Researcher: The target is a Sel1 repeat family protein from an unclassified Pseudomonas, possibly just one domain of it: MKASAENGYPLAMMGLAAIMIEKNDLASFRNWNEKAADSSYVEGVFGYASYIGEENSKYGFAFDPIKSYALLSNLLELNGGGNVVRDVNDTLPDIEKNMSKEHIEKAKELAKAWKANHPPLSFFPDKLGY

The starting binder is a nanobody, numbered sequentially along its chain: QVQLQESGGGLVQAGGSLRLSCAGSGRLSRFYSIAWFRQAPGKEREFVSSITTLGDSTVYRDSVKGRFTIARDNAANAVYLQMNSLKPEDTAVYYCAASYIRFVPDYWGQGTQVTVSS

A model of the two together, with the target as the first chain:
Amino acid sequence: MKASAENGYPLAMMGLAAIMIEKNDLASFRNWNEKAADSSYVEGVFGYASYIGEENSKYGFAFDPIKSYALLSNLLELNGGGNVVRDVNDTLPDIEKNMSKEHIEKAKELAKAWKANHPPLSFFPDKLGY
Amino acid sequence: QVQLQESGGGLVQAGGSLRLSCAGSGRLSRFYSIAWFRQAPGKEREFVSSITTLGDSTVYRDSVKGRFTIARDNAANAVYLQMNSLKPEDTAVYYCAASYIRFVPDYWGQGTQVTVSS
């Protein structure tokens, strides 16, 4: 498959996200990011989990730390994603400090349900060292 | 809230070197990408270099390739921009930016001035 128009979809989607922010179309940006996460693109999952894990998001994401933890923990299962796995492992303990044991267990259940209902994790096709 | 602070700027003669540092009040590893931008007087802010968590993948503006090197040090919680063979056209305020998604800077530093005299 060439890096032409078809391989340009993920790059075009990233360009659209930047345009939405530039035009202050935050509703479209939130929807774009959620859909990228639903498609299990690693950068989409990472971004969405990070935004919903912040209180008072400047992009208007609803704060959901249980879901944030769940989605980040699923990234630990990446094969060949070494630096992403390392960085997630560095971050999760800080998040856990602000969660009860009950919320952590709920996040683990949610992580399992998410994996069962979504495609396997994948990277955008154009990760050629940019 | 994460606050970013650049340091290492200054006045240097053409051909000289500077190392810029970007430090964060929180873990920089929480971000998918850390990037350097610069803005010269009367010009738009422009991309210089970035580094991502994915394989410590790096990108450089063509005009700085081979002269500038970006590196991440998670233990020091910092990102560095080593600038060698500096030219007067490199004169600008340099900003670091942190992103959860590439091309979407979520946080910006205050900037550090780099001035390259001929």
């Amino acid at each position: 498959m060439k890096a032409s128009a078809e391989n340009g979809y993920p790059l075009a989607m990233m360009g659209l996200a930047a345009i939405m922010i530039e035009k202050n179309d935050l509703a479209s940006f939130r929807n774009w990011n959620e859909k990228a996460a639903d498609s299990s693109y690693v950068e989409g999952v990472f971004g969405y989990a990070s935004y919903i894990g912040e209180e008072n998001s400047k992009y208007g994401f609803a704060f959901d730390p249980i879901k944030s933890y769940a989605l980040l923990s699923n990234l630990l299962e990446l094969n060949g994603g070494g630096n992403v796995v390392r960085d997630v492992n560095d971050t999760l303990p800080d998040i856990e400090k602000n969660m009860s044991k009950e919320h952590i267990e709920k996040a683990k259940e949610l992580a399992k349900a998410w994996k069962a209902n979504h495609p396997p994790l994948s990277f955008f096709p154009d990760k050629l060292g940019y | 809230q994460v606050q970013l602070q650049e340091s290492g700027g200054g006045l240097v003669q053409a051909g000289g070197s500077l190392r810029l540092s970007c430090a964060g009040s929180g873990r920089l590893s929480r971000f998918y990408s850390i990037a350097w931008f610069r803005q010269a007087p009367g010009k738009e802010r422009e991309f210089v270099s970035s580094i991502t968590t994915l394989g410590d993948s790096t990108v450089y503006r063509d005009s700085v390739k081979g002269r500038f090197t970006i590196a991440r040090d998670n233990a020091a919680n910092a990102v560095y921009l080593q600038m060698n063979s500096l030219k007067p056209e490199d004169t600008a305020v340099y900003y670091c930016a942190a992103s959860y998604i590439r091309f979407v800077p979520d946080y910006w530093g205050q900037g550090t001035q780099v001035t390259v005299s001929s």

Modeller: Every structure and binding outcome here is a computed prediction, and nothing is measured.

Researcher: The first step is I101L/R102E in the binder's CDR3. Ile101 packs against target Met14, Trp32, Gly47 and Tyr51, and Arg102 forms a salt bridge with target Glu43. Does the pair weaken or strengthen binding?

Modeller: It strengthens predicted binding, so this becomes the parent sequence, the best so far, on which further steps build. Leu101 trades target Met14 for Phe29 and Glu43, perhaps fitting the largely aromatic pocket better. Glu102 keeps a backbone hydrogen bond to target Glu43, despite their like charges. Neither replacement can be credited alone.

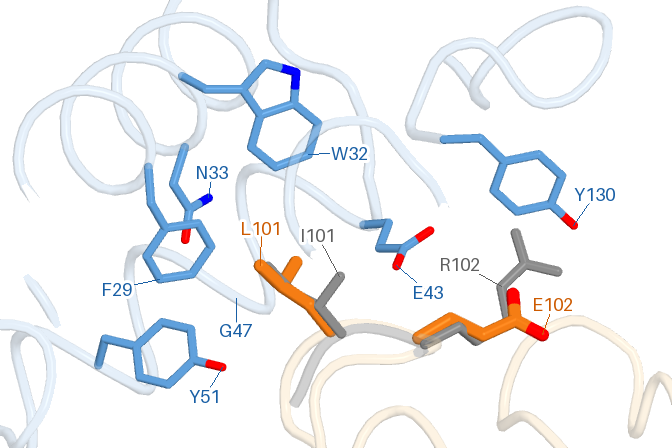
I101L/R102E near target Phe29, Trp32, Glu43 and Tyr51, with old side chains gray, new ones orange and target residues blue. The close-ups each come from a single predicted structure, whose polar contacts are dashed; the discussion ignores those that don't recur across predictions.

Researcher: In CDR3, Tyr100 packs on target Ser50, Tyr51 and Glu54, hydrogen bonding to the last. Val104 touches target Ala18, Ile21 and Tyr59. How does Y100K/V104F look?

Modeller: Poor; predicted binding deteriorates sharply, with no reliable pose. Lost ring packing or crowding at 104 could be responsible.

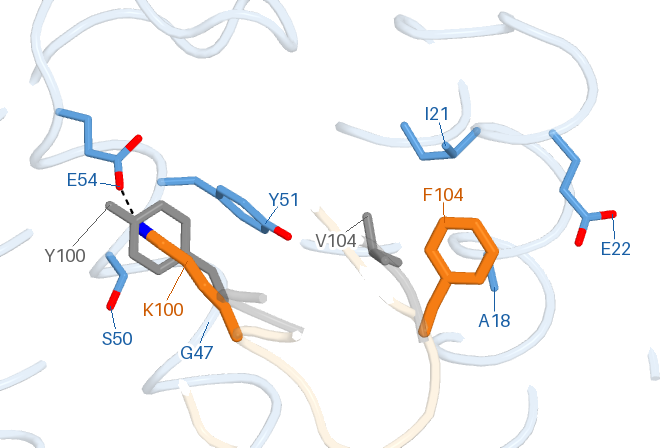
Y100K/V104F near target Ala18, Ile21, Tyr51 and Glu54.

Researcher: Thr53 in CDR2 hydrogen bonds to target Asn83 and Asp87, and Glu102 sits by target Glu43. Tighter or looser after T53F/E102R?

Modeller: Looser, in the prediction. Arg102 regains its salt bridge, but Phe53 has no hydroxyl, and both it and binder Asn74 lack hydrogen bonds to target Asp87. Either replacement could contribute.

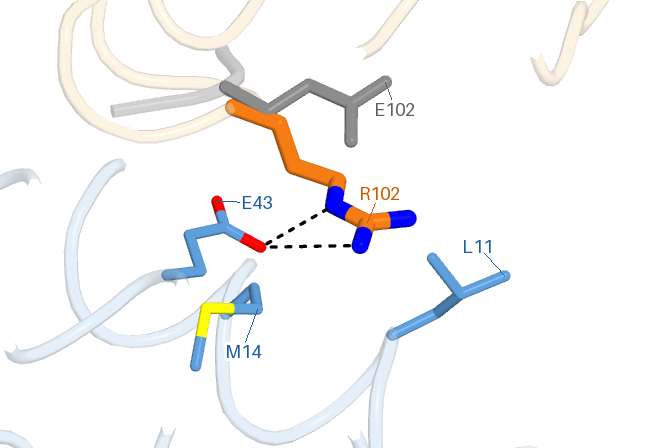
E102R near target Leu11, Met14 and Glu43.

Researcher: Phe31 in CDR1 only grazes target Phe46. Does F31V weaken or strengthen binding?

Modeller: It weakens predicted binding. Val31 still grazes that residue, but binder Arg30 loses a salt bridge to target Glu54 and Thr53 loses two hydrogen bonds. The ring may support the binder's loops.

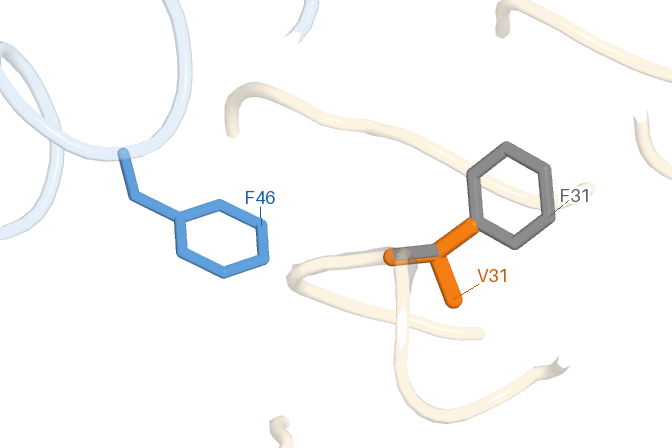
F31V beside target Phe46.

Researcher: Leu101 sits among target Phe29, Trp32, Glu43, Gly47 and Tyr51. How does L101Y look?

Modeller: Poor, with a large predicted loss. Tyr101 packs only on target Met14 and Tyr51, suggesting that the pocket cannot accommodate its bulky, polar-tipped ring.

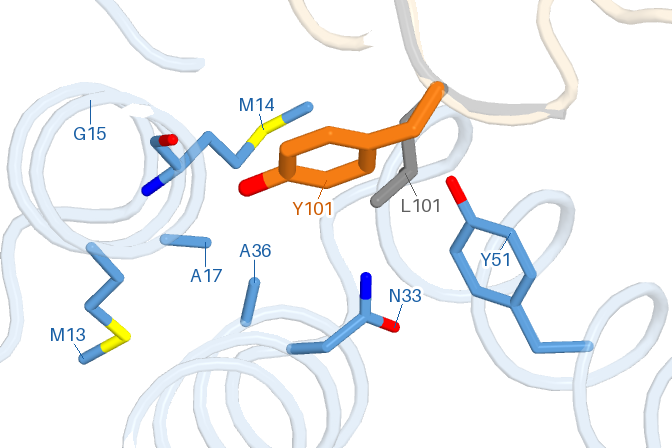
L101Y near target Met13, Met14 and Tyr51.

Researcher: Asp56 in CDR2 hydrogen bonds to target Asn83. Tighter or looser after D56S?

Modeller: Much looser, as modelled. Ser56 makes no lasting contact, and binder Thr53 loses two hydrogen bonds. Serine is probably too short to replace the carboxylate.

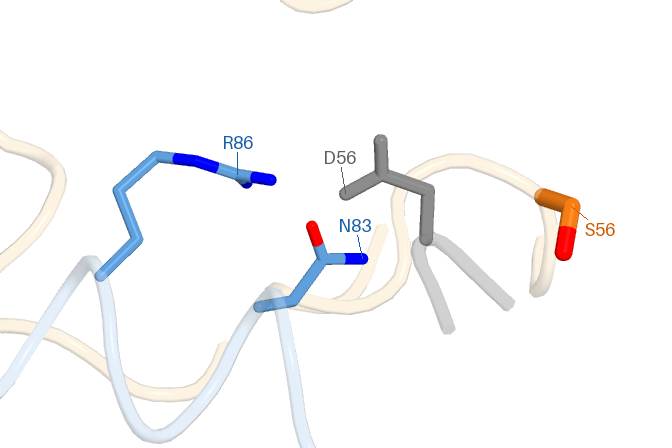
D56S near target Asn83 and Arg86.

Researcher: Tyr100 still lies against target Ser50, Tyr51 and Glu54. Does Y100N weaken or strengthen binding?

Modeller: It greatly weakens predicted binding. Asn100 still touches target Ser50 and Tyr51 and hydrogen bonds to Glu54, so the ring's broad surface probably supplies something a small amide cannot.

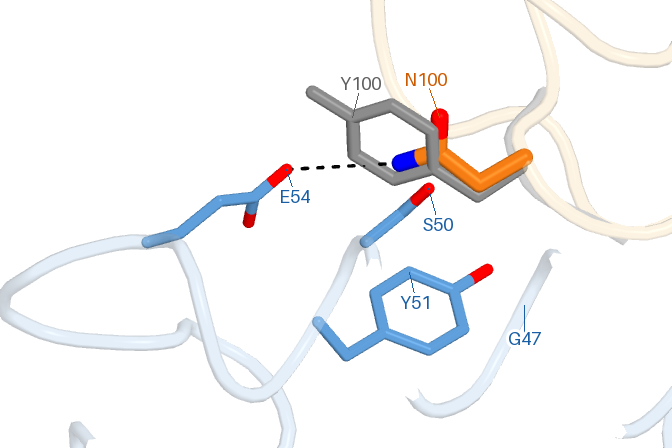
Y100N near target Ser50, Tyr51 and Glu54.

Researcher: Val59 in CDR2 brushes target Met13, and Glu102 has its backbone bond to target Glu43. How does V59A/E102R look?

Modeller: Poor; predicted binding declines. Ala59 loses its light contact, while Arg102 restores the salt bridge. That bridge again brings no net gain, though the two effects can't be separated.

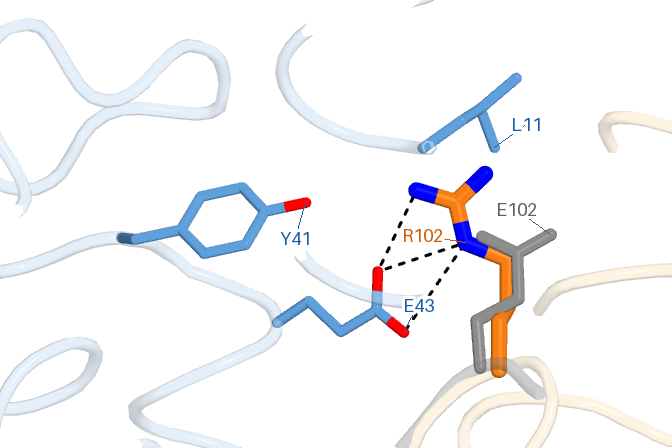
E102R near target Leu11, Tyr41 and Glu43.

Researcher: Asp106 in CDR3 packs on and hydrogen bonds to target Tyr51, and its backbone bonds to target Lys58. Tighter or looser after D106M?

Modeller: Far looser by prediction, with no dependable pose. Methionine likely cannot replace the carboxylate as a partner for the tyrosine hydroxyl.

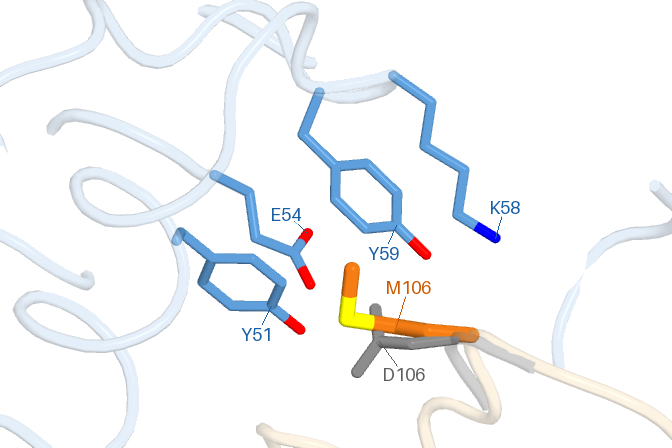
D106M overlaid on the parent's pose, near target Tyr51, Lys58 and Tyr59.

Researcher: Gly55 in CDR2 has only slight contact with target Asn83. Does G55T weaken or strengthen binding?

Modeller: Neither; predicted binding is about steady, and the parent sequence stays. Thr55 takes over target Phe123 from binder Leu54, which moves onto target Phe46, Val84 and Asp87. That packing may offset two hydrogen bonds lost by binder Thr53.

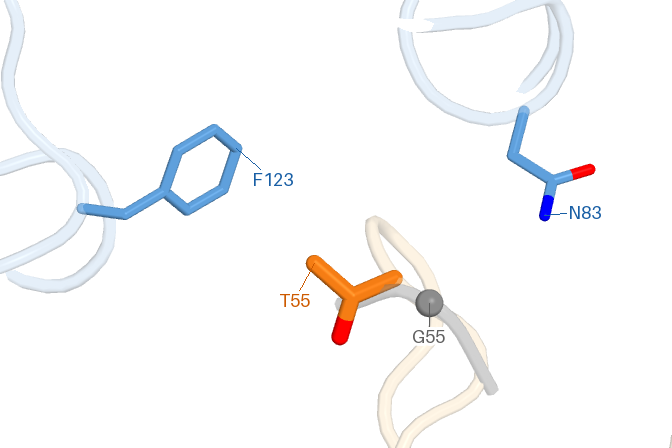
G55T near target Asn83 and Phe123.

Researcher: Val59 skims target Met13, while Asp106 holds target Tyr51 and Lys58. How does V59L/D106F look?

Modeller: Very poor in the prediction, which finds no convincing pose. As with methionine, losing the carboxylate at 106 may be enough, leaving Leu59's effect unknown.

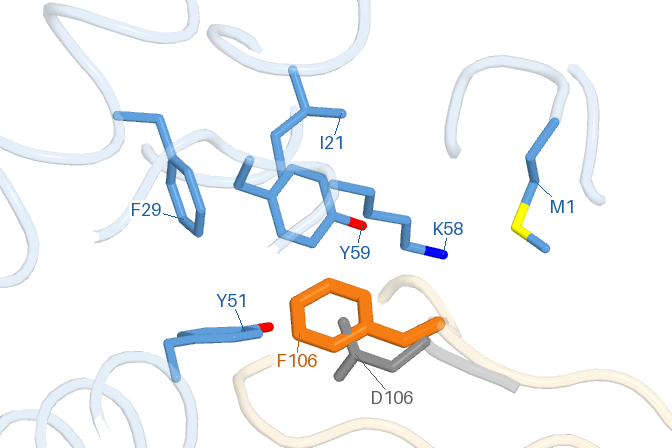
D106F overlaid on the parent's pose, near target Tyr51, Lys58 and Tyr59.

Researcher: Tyr32 in CDR1 packs against target Glu43 and Phe46. Tighter or looser after Y32F?

Modeller: Tighter, as computed, and Phe32 joins the parent sequence. The ring keeps both contacts, binder Arg27 gains packing on target Thr91, and binder Thr53 adds a backbone hydrogen bond with target Val84. The hydroxyl had no hydrogen bond to the target, so removing it may let the surfaces settle together.

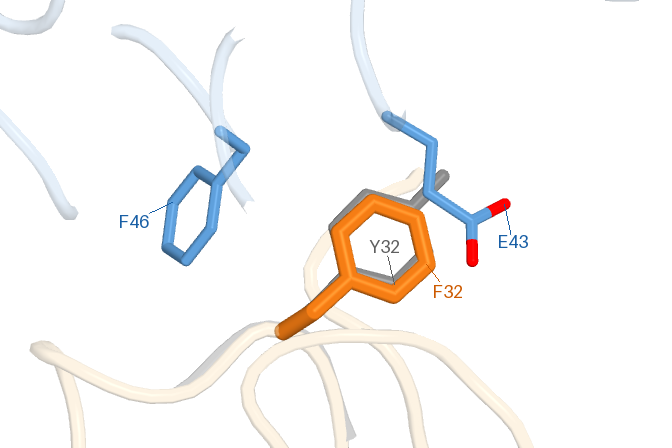
Y32F beside target Glu43 and Phe46.

Researcher: In CDR3, Phe103 packs on target Tyr9, Met13 and Met14, with a backbone bond to Ser4. Tyr107 hydrogen bonds to target Glu54. Does F103V/Y107F weaken or strengthen binding?

Modeller: It weakens predicted binding considerably. Val103 retains only target Met14, Phe107 cannot make the hydrogen bond, and CDR1 loses contacts with target Asp90. Both replacements plausibly cost something.

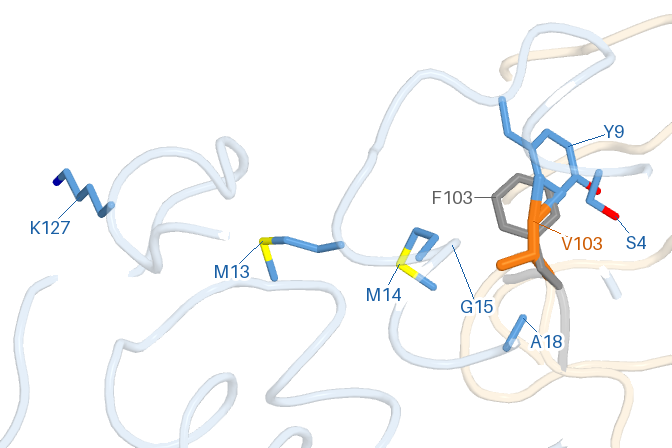
F103V near target Ser4, Tyr9, Met13 and Met14.

Researcher: How does Y107D look, given Tyr107's hydrogen bond to target Glu54?

Modeller: Poor; predicted binding falls steeply. Asp107 has no stable target contact, and CDR1's hold on target Asp90 loosens again. A short, negative side chain probably suits a glutamate partner badly.

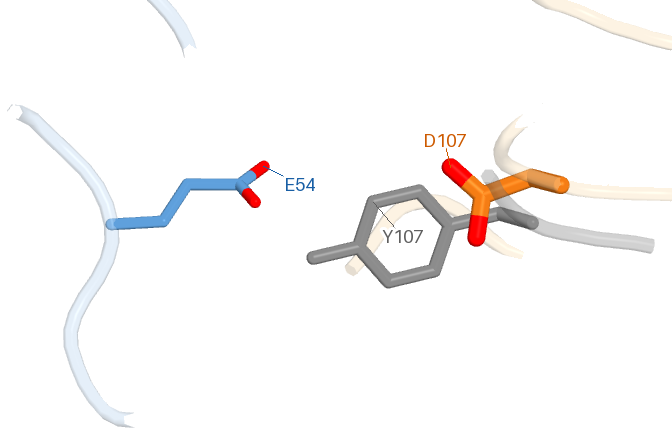
Y107D near target Glu54.

Researcher: Arg30 in CDR1 lightly touches target Phe46, Ser50, Glu54 and Thr91. Thr53 hydrogen bonds with target Asn83, Val84 and Asp87. Tighter or looser after R30K/T53N?

Modeller: Looser, the model predicts. Lys30 no longer reaches target Glu54. Asn53 keeps the bonds to target Val84 and Asp87 but not Asn83, and binder Asp56 loses a salt bridge to target Arg86. These small losses may add up.

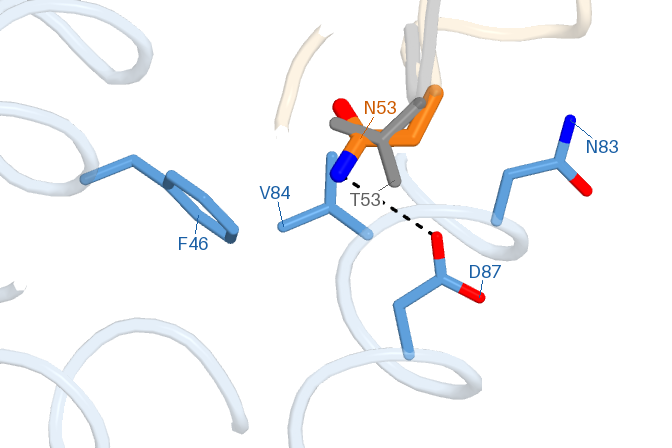
T53N near target Asn83, Val84 and Asp87.

Researcher: Phe32 rests on target Glu43 and Phe46, and Leu101 occupies the pocket by target Phe29 and Trp32. Does F32Y/L101I weaken or strengthen binding?

Modeller: It weakens predicted binding. Tyr32 keeps the same partners, while Ile101 misses target Phe29. The returning hydroxyl could account for the decline, so leucine's advantage over isoleucine remains uncertain.

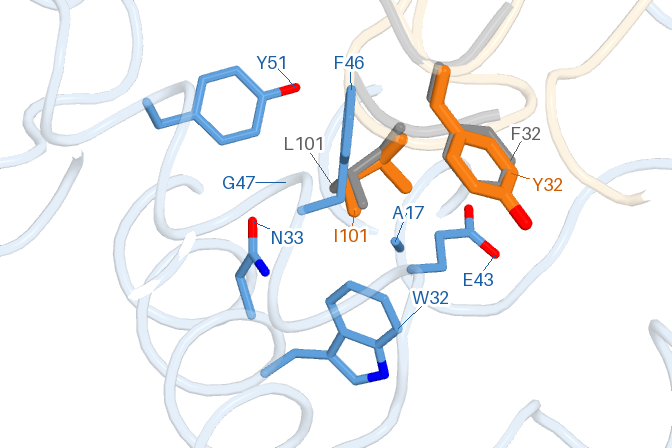
F32Y/L101I near target Trp32, Glu43, Phe46 and Tyr51.

Researcher: Glu102 bonds through its backbone to target Glu43, with their negative charges close together. How does E102R look alone?

Modeller: Poor; predicted binding drops. Arg102 forms the salt bridge, but the pose shifts, and binder Arg27 and Ser29 lose their salt bridge and hydrogen bond to target Asp90. The local attraction seems to come at the expense of the wider fit.

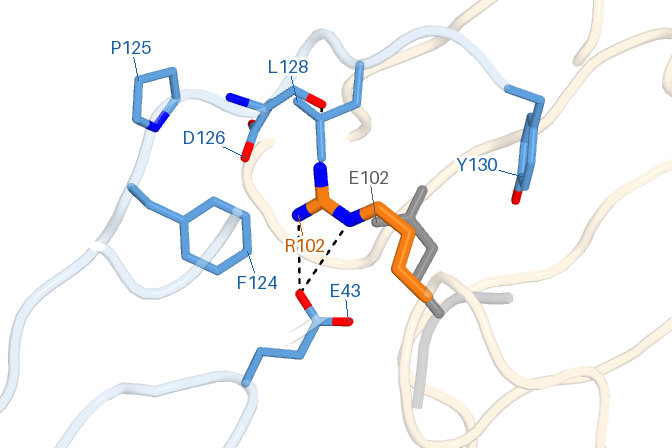
E102R near target Glu43, Asp126 and Tyr130.

Researcher: Tyr100 packs along target Ser50 and Tyr51 and hydrogen bonds to Glu54. Tighter or looser after Y100G?

Modeller: Much looser in the prediction, with no trustworthy pose. Glycine removes the ring and may make the loop floppier, consistent with the other replacements here.

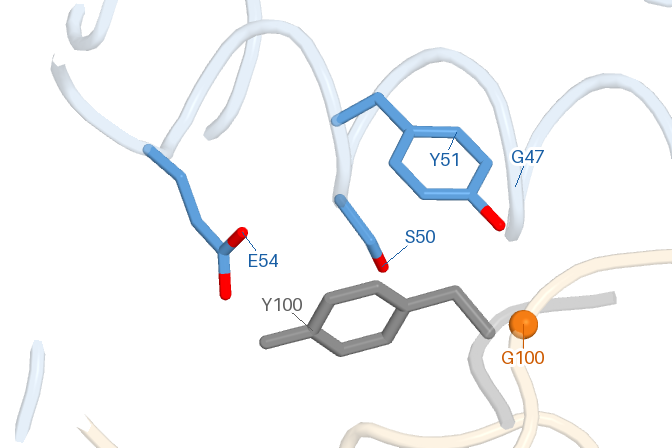
Y100G overlaid on the parent's pose, near target Ser50, Tyr51 and Glu54.

Researcher: Which design is best overall?

Modeller: The one carrying Y32F/I101L/R102E, which has a confidently modelled interface and far better predicted binding than the start: QVQLQESGGGLVQAGGSLRLSCAGSGRLSRFFSIAWFRQAPGKEREFVSSITTLGDSTVYRDSVKGRFTIARDNAANAVYLQMNSLKPEDTAVYYCAASYLEFVPDYWGQGTQVTVSS

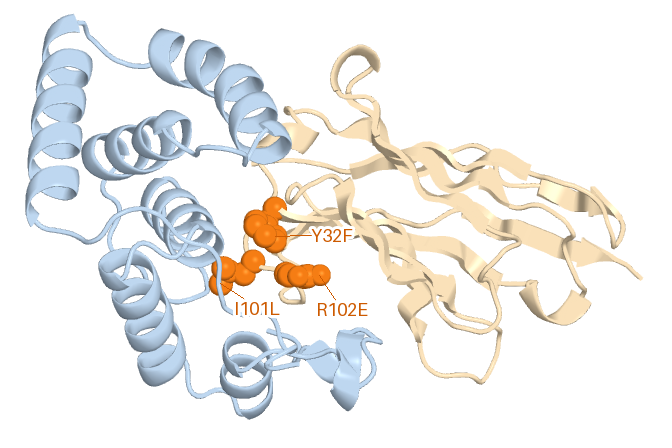
The whole final complex, with the target pale blue, the binder pale orange and side chains that differ from the start as orange spheres.

Researcher: What does this target want from a binder?

Modeller: In CDR3, the predictions favor tyrosine at 100 against target Ser50, Tyr51 and Glu54, and an aliphatic residue such as leucine at 101 by target Trp32. They favor aspartate at 106 for target Tyr51 and tyrosine at 107 for target Glu54. Phe103 and Val104 supply hydrophobic packing, though neither is varied alone. At 102, glutamate is preferred to arginine despite the neighboring target Glu43.

In CDR1, they favor phenylalanine at 31 and 32, while Arg27 and Ser29 engage target Asp90. In CDR2, Asp56 and probably Thr53 suit the polar stretch from target Asn83 to Asp87, and position 55 tolerates threonine.

The predictions argue against shrinking Tyr100, putting tyrosine at 101, making 106 hydrophobic, making 107 acidic, or adding a salt bridge that disturbs the rest of the interface.